# A nanobody against a Streptomyces DUF3883 domain-containing protein

The starting design is a 118-residue nanobody whose three binding loops, the CDRs, sit across a helical face and neighbouring strands of a DUF3883 domain-containing protein from Streptomyces.

Target sequence: MPIPFNPDQPEDAPLDRSPGFTAEQVEGKKKPQRRRRGAGYISDPKKRKTIELHAEDHAVAHYEARGWTVEKLGKPYDLRCTRGTEERHVEVKGTTGAPTNVELTINEVLHARDKNNTVALYVVSDIKVDTHTDPYTASEGRVSHYPDWEPAEEDLRPRKYEYRLPDTTG

Starting nanobody: EVQLVESGGGLVQPGGSLRLSCTASGMISSLILMGWYRQAPGNQRELAATIFSDGSPYYADSVKGRFTISRDKNTVYLQMNSLKPEDTAVYYCHLRGSRSFPGKGNYWGQGTQVTVSS

Computed backbone of the complex, before any changes:
Amino acid sequence: MPIPFNPDQPEDAPLDRSPGFTAEQVEGKKKPQRRRRGAGYISDPKKRKTIELHAEDHAVAHYEARGWTVEKLGKPYDLRCTRGTEERHVEVKGTTGAPTNVELTINEVLHARDKNNTVALYVVSDIKVDTHTDPYTASEGRVSHYPDWEPAEEDLRPRKYEYRLPDTTG
Amino acid sequence: EVQLVESGGGLVQPGGSLRLSCTASGMISSLILMGWYRQAPGNQRELAATIFSDGSPYYADSVKGRFTISRDKNTVYLQMNSLKPEDTAVYYCHLRGSRSFPGKGNYWGQGTQVTVSS
Repeated sequence: MPIPFNPDQPEDAPLDRSPGFTAEQVEGKKKPQRRRRGAGYISDPKKRKTIELHAEDHAVAHYEARGWTVEKLGKPYDLRCTRGTEERHVEVKGTTGAPTNVELTINEVLHARDKNNTVALYVVSDIKVDTHTDPYTASEGRVSHYPDWEPAEEDLRPRKYEYRLPDTTG
Repeated sequence: EVQLVESGGGLVQPGGSLRLSCTASGMISSLILMGWYRQAPGNQRELAATIFSDGSPYYADSVKGRFTISRDKNTVYLQMNSLKPEDTAVYYCHLRGSRSFPGKGNYWGQGTQVTVSS
């Protein structure tokens, strides 16, 4: 089961931790994991969804313009694109910020590393959101497209762990 | 609703040039791309060129190197050089917006005739 999480923001903590992560929870603590927070930043689920859908629409338009047939899946990856004998699985990420980092799940990483898959990462950055409409609308977007993408371990920083509890009866 | 106003078609000799323009007006604030499709008699409508909101162009192989697409805000231009008889078609301005309007995110102009004939 997941450990209780901090709902404010994804955290950007020092990752130089030994196997004693849980010591902070029970007995004393090491430095807390650093957290990324914007002053005055408010997480808005409607805004996040609007960004996601806009980025997806960009990716679909990108591939369809190039002659691909695009199927929107959502799981286990965002898009399945086919053209002749070619098949490509696309992970789509959207952000209002610069295209410096994206968050990946372990399943997305494992899927991209599976040699049986050809995986692309499609990042749409600098998205503008208008919250004065209902539903919210999005515009613009700068594309960073990685058509044969496999994430290297040195480019990944873990953000969250599932911790299996030790047996307390033995 | 989005409205597209096209201009620039016409009759030209082989080897000649034309410049198409299309201006979008209305409520589309979620522009993803603008461009042109073309349809010759008896054929399906096919992509000629498109330009994404970030300025990235894409061309069909049949026009690459001869056509240049560009955009200034809500106006898209297609410079067509070295025109050939097989470029004869109705050229439709196309605008694709984000999913705010499913099935309505694609908008088309009325078309402008381009004829390349000696």

Numbering runs sequentially along each chain, without an antibody scheme. All structures and binding changes come from a prediction model's assessment of each interface, not from measurement.

The binder's I32 (CDR1), F52 and Y58 (CDR2) lie along the helix, while R96, S98 and R99 (CDR3) supply polar contacts there. Its S30 and D54 hydrogen-bond to strand backbone. Each candidate is compared with the parent sequence, the best design so far.

## Polar contacts with helix and strands

The first candidate changes L to A at position 33, D to E at 54, R to K at 99 and S to K at 100. Binder L33 and S100 graze target A61 and T137, D54 bonds to target V143's backbone, and R99 packs against and bonds to target D57. With these substitutions in place, predicted binding falls sharply. The pose shifts, and although K99 keeps its backbone hydrogen bond, the V143 bond and binder R96's salt bridge to target E64 disappear. Those losses may explain the drop.

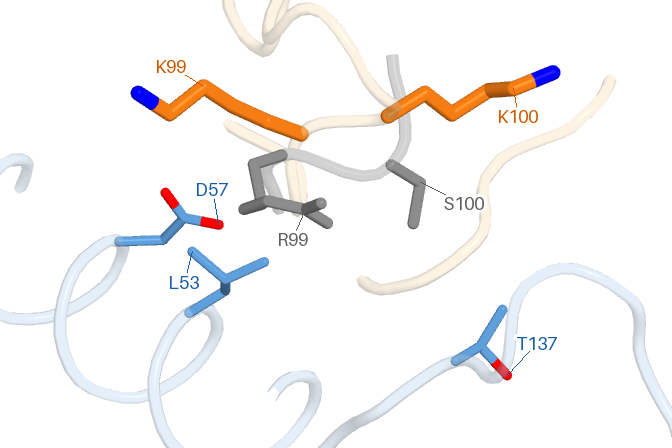
R to K at 99 and S to K at 100 near target L53, D57 and T137, with old side chains gray, new ones orange and target residues blue. Dashes in these pictures mark polar contacts in a single prediction; a bond that most other predictions lack is treated as absent in the text.

Next come S to I at position 30, where serine bonds to target A138's backbone, and R to H at 96, where arginine meets target A61 and E64. Against the parent sequence, this candidate is predicted to bind far more weakly. No reliable pose emerges. Isoleucine lacks a hydroxyl and histidine is short and mostly neutral, so both polar links are probably at risk.

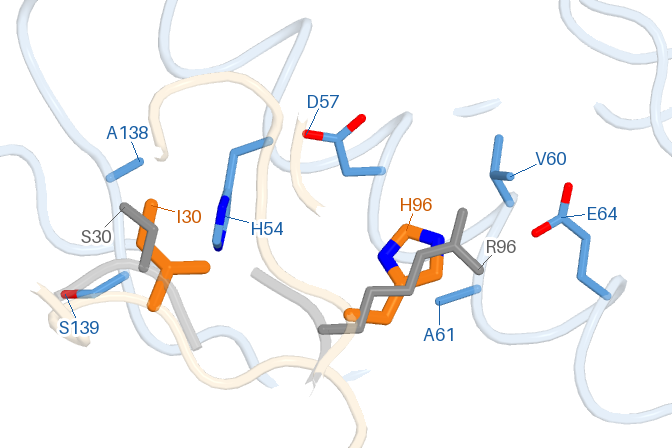
R to H at 96 and S to I at 30, with target A61, E64 and A138.

Another candidate combines S to F at position 29, Y to H at 58, R to Y at 96 and R to S at 99. Serine 29 brushes the target's 137–139 strand, Y58 rests on target A65 and R66, and the arginines engage target E64 and D57. The computed verdict is strongly destabilizing for binding. Placement is uncertain, though removing two positive charges beside an acidic patch is a plausible cause.

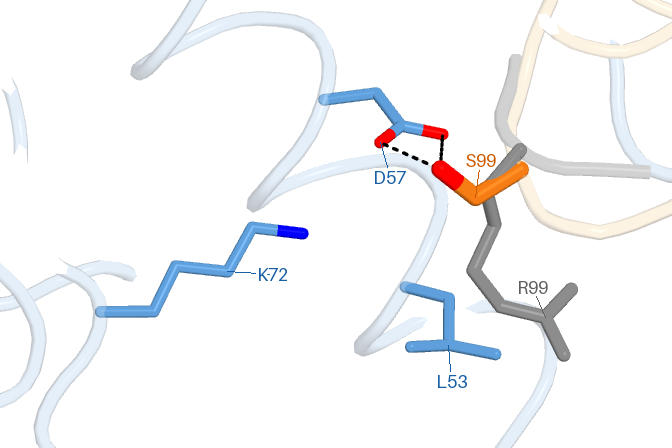
R to S at 99, with target L53, D57 and K72.

L to I at position 33, lightly touching target A61, is paired with D to Q at 54, the partner of target V143. Predicted binding versus the parent sequence is much weaker. The model finds no dependable pose; longer, neutral glutamine may fail to reproduce aspartate's hydrogen bond.

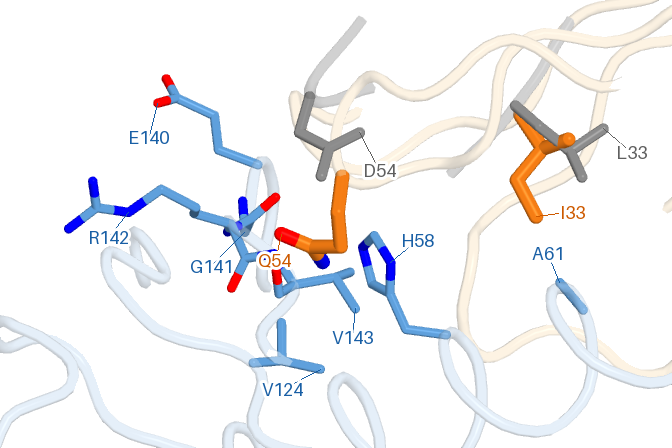
D to Q at 54 and L to I at 33, overlaid on the parent's pose near target A61 and V143.

The next candidate carries S to L at position 30, L to I at 31, I to R at 32 and D to E at 54. The old residues contact target A138, E140 (faintly), D57 with H58, and V143, respectively. Its modelled binding is judged far worse than the parent's. With no trustworthy pose, we can only suspect the disturbance of two hydrogen bonds and a packing site.

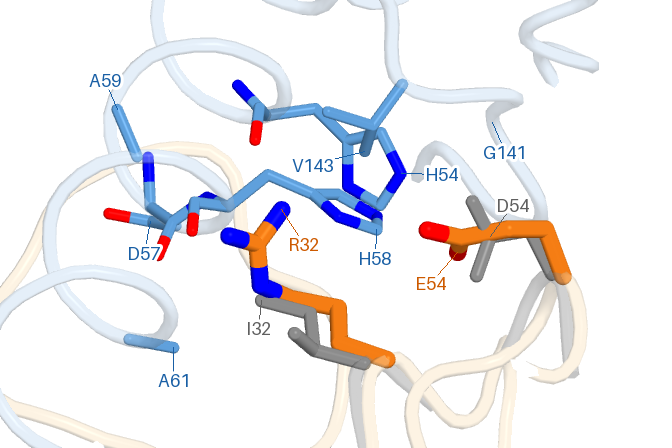
I to R at 32 and D to E at 54, overlaid on the parent's pose near target D57, H58 and V143.

## CDR1 and CDR3

Consider S to F at position 29 with L to A at 33, where the old residues only skim the target's strand and A61. Here is what the pair does: it raises predicted affinity, and both substitutions enter the parent sequence. The pose shifts, but neither new residue holds a steady contact, so contacts do not explain the gain.

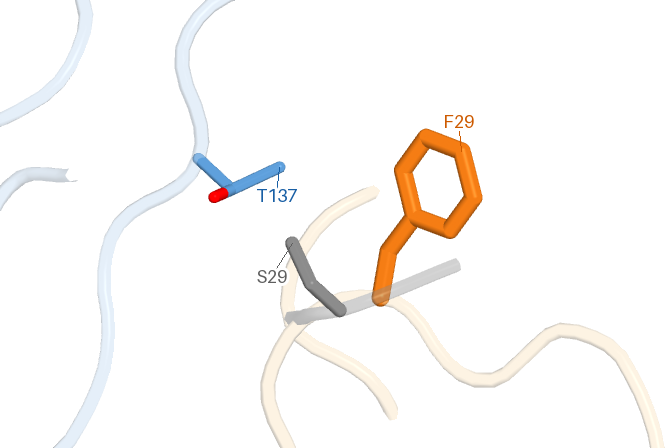
S to F at 29, with target T137.

S to G at position 30 and R to Y at 96 replace the partners of target A138 and E64. With these in place, predicted binding falls. Y96 packs on target D57 and A61, and binder F101 reaches target P135. That packing apparently cannot offset, in this parent, the lost salt bridge and the hydrogen bonds lost from binder positions 30 and 98.

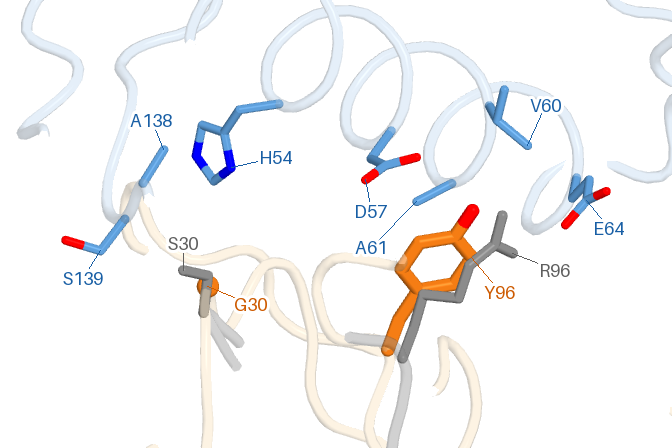
R to Y at 96 and S to G at 30, with target D57, A61, E64 and A138.

R to Y at position 96, again replacing the salt-bridging arginine, now accompanies F to Y at 101, which has no stable contact. This candidate is expected to bind far more weakly than the parent sequence. The pose moves, Y96 rests on target D57 and A61, and Y101 stays unengaged. Losing the bridge may contribute.

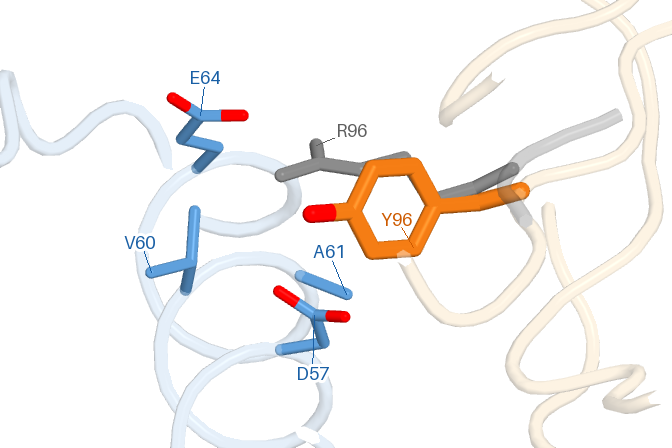
R to Y at 96, with target D57, V60, A61 and E64.

## CDR2 and its neighbours

S to A at position 30 removes the hydroxyl facing target A138, while F to Y at 52 adds one to the ring lying on target A61 and H62. The predicted effect is strongly destabilizing for binding. No pose is convincing. A hydroxyl could be costly to bury against the helix, but either substitution might be responsible.

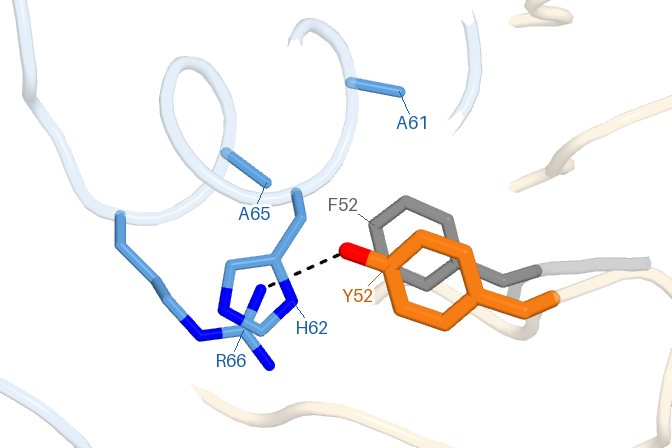
F to Y at 52, with target A61, H62, A65 and R66.

T to W at position 50 comes with R to H at 99; in this parent, the old residues only graze target A65 and D57. Against the parent sequence, computed binding is much weaker. The pose is unresolved, but tryptophan may crowd the helix, and histidine offers the acidic surface little charge.

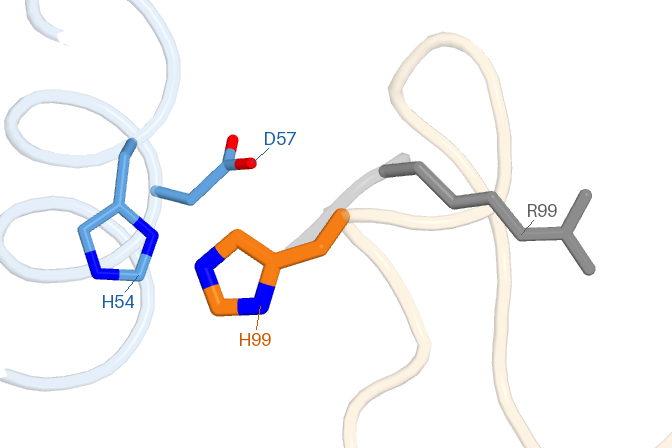
R to H at 99, overlaid on the parent's pose near target H54 and D57.

Next are I to F at position 32, packed against target H54, D57 and H58, and S to K at 53, just touching target H58 and E140. This candidate's predicted binding is judged far worse. Its placement is unreliable; two larger side chains may simply not fit.

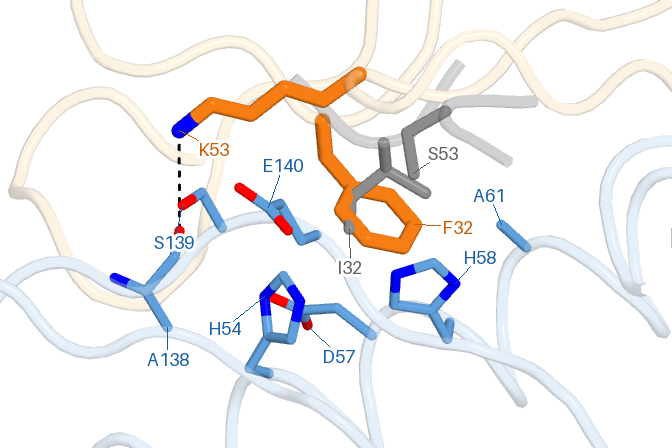
I to F at 32 and S to K at 53, with target H54, D57, H58 and E140.

## Between helix and strand

G to L at position 97 and F to Y at 101 alter CDR3 residues without steady target contacts. Together they raise predicted affinity, and both are carried forward. Neither engages the target consistently, but the pose shifts and binder S100 gains a hydrogen bond to target A138's backbone. The benefit may come indirectly, through loop shape.

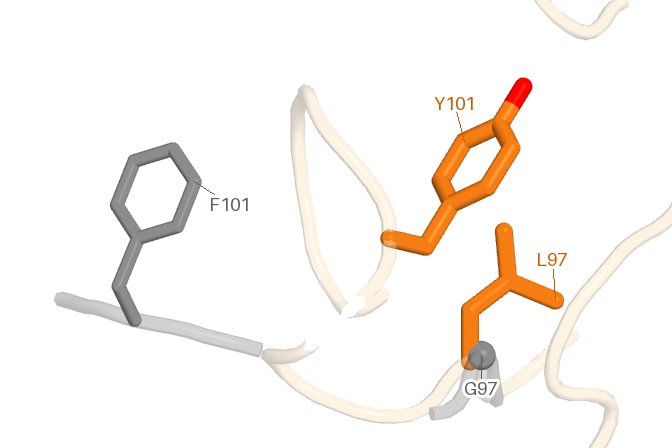
F to Y at 101 and G to L at 97, with the earlier binder overlaid on the candidate's pose and no target residue close enough to draw.

R to Y at position 96, still the partner of target A61 and E64, returns with G to N at 105, which makes no lasting contact. With these in place, predicted binding stays about level, and the parent sequence is retained. Y96 keeps the A61 contact, N105 remains unengaged, and binder F29 settles on target T137, perhaps compensating for the salt bridge.

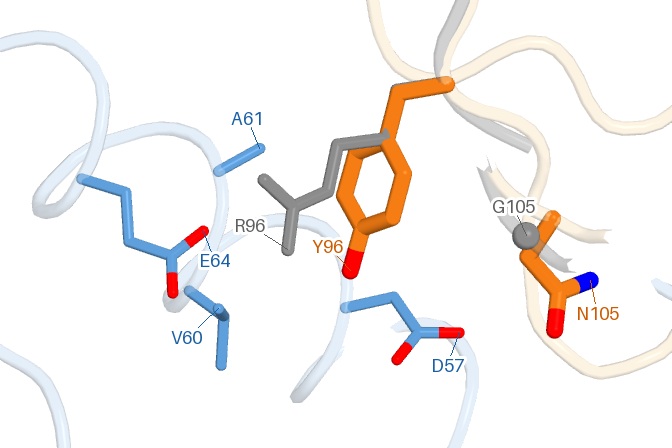
R to Y at 96 and G to N at 105, with target D57, V60, A61 and E64.

I to V at position 32 trims a residue resting on target D57 and H58, while S to W at 53 enlarges one brushing H58. This candidate is predicted to bind far more weakly than the parent sequence. V32 retains only H58, and W53 packs on target E140. Reduced helix packing or tryptophan's bulk could be responsible.

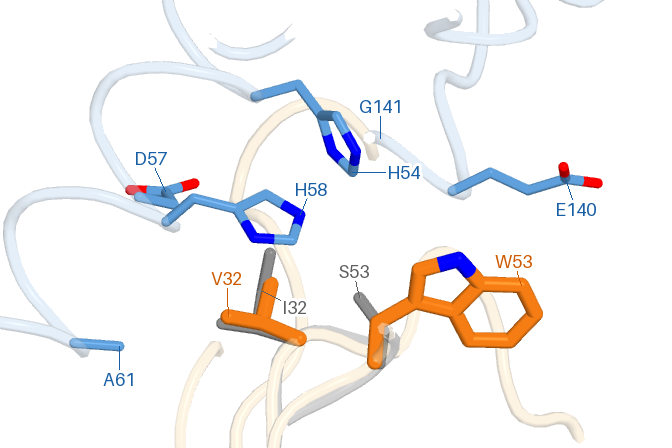
I to V at 32 and S to W at 53, with target D57, H58 and E140.

Now combine S to G at position 30, R to Y at 96, S to T at 100 and G to N at 105. Both serines bond to target A138, S100 also packs on target T137, R96 bridges to target E64, and G105 is unengaged. The computed verdict is stabilizing for binding, and all four are kept. T100 preserves its hydrogen bond and adds packing on target T50 and H54. Y96 covers target D57, V60 and A61, and binder Y101 reaches the strand. G30 and N105 touch only lightly, and binder S98 loses its bond to target D57. Since the substitutions at 96 and 105 were neutral together, those at 30 and 100 probably tip the balance, plausibly through threonine's extra methyl group.

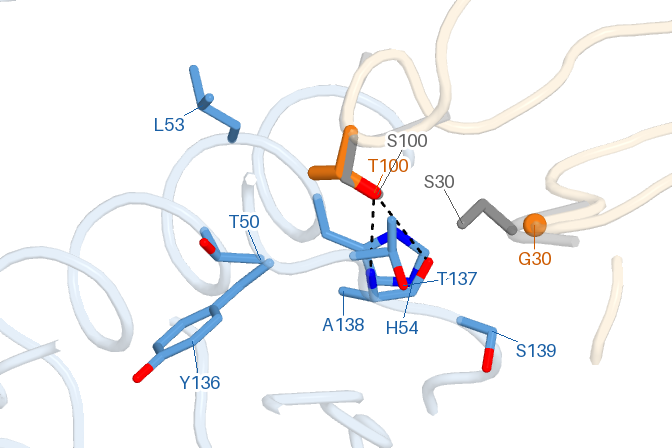
S to T at 100 and S to G at 30, with target T50, H54, T137 and A138.

This candidate is the overall best, with a confidently modelled interface and far better predicted binding than the start.

Final nanobody: EVQLVESGGGLVQPGGSLRLSCTASGMIFGLIAMGWYRQAPGNQRELAATIFSDGSPYYADSVKGRFTISRDKNTVYLQMNSLKPEDTAVYYCHLYLSRTYPGKNNYWGQGTQVTVSS

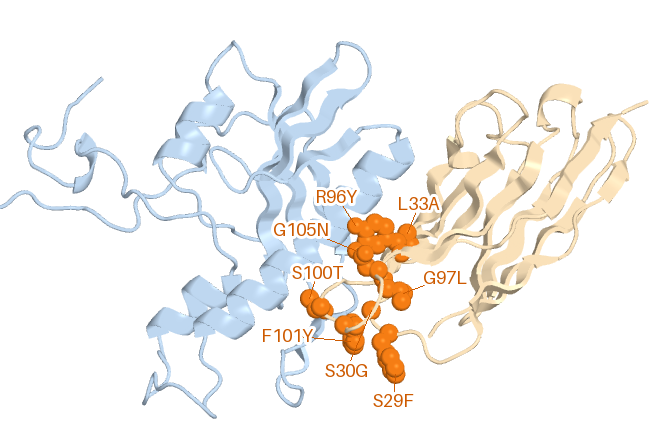
The whole final complex, target pale blue and binder pale orange, with side chains that differ from the start as orange spheres.

## What this target wants

The predictions favor nonpolar and aromatic packing along the helix: binder I32 on target D57 and H58, F52 on A61 and H62, Y58 on A65 and R66, and framework L47 on A65. Tyrosine at binder position 96 extends this surface, though it succeeds only in a suitable surrounding sequence.

They also favor arginine at binder position 99, which bridges to target E56 and D57 despite the nearby positive K72, and serine at 98, bonding to target H54. At the strand, binder position 100 suits a small hydroxyl-bearing residue that reaches A138's backbone, with aromatic Y101 packing alongside.

Every candidate replacing binder I32, D54 or R99, or enlarging S53, has much weaker predicted binding, as do those with alanine, leucine or isoleucine at 30. These are the substitutions to avoid, bearing in mind that none is tested alone.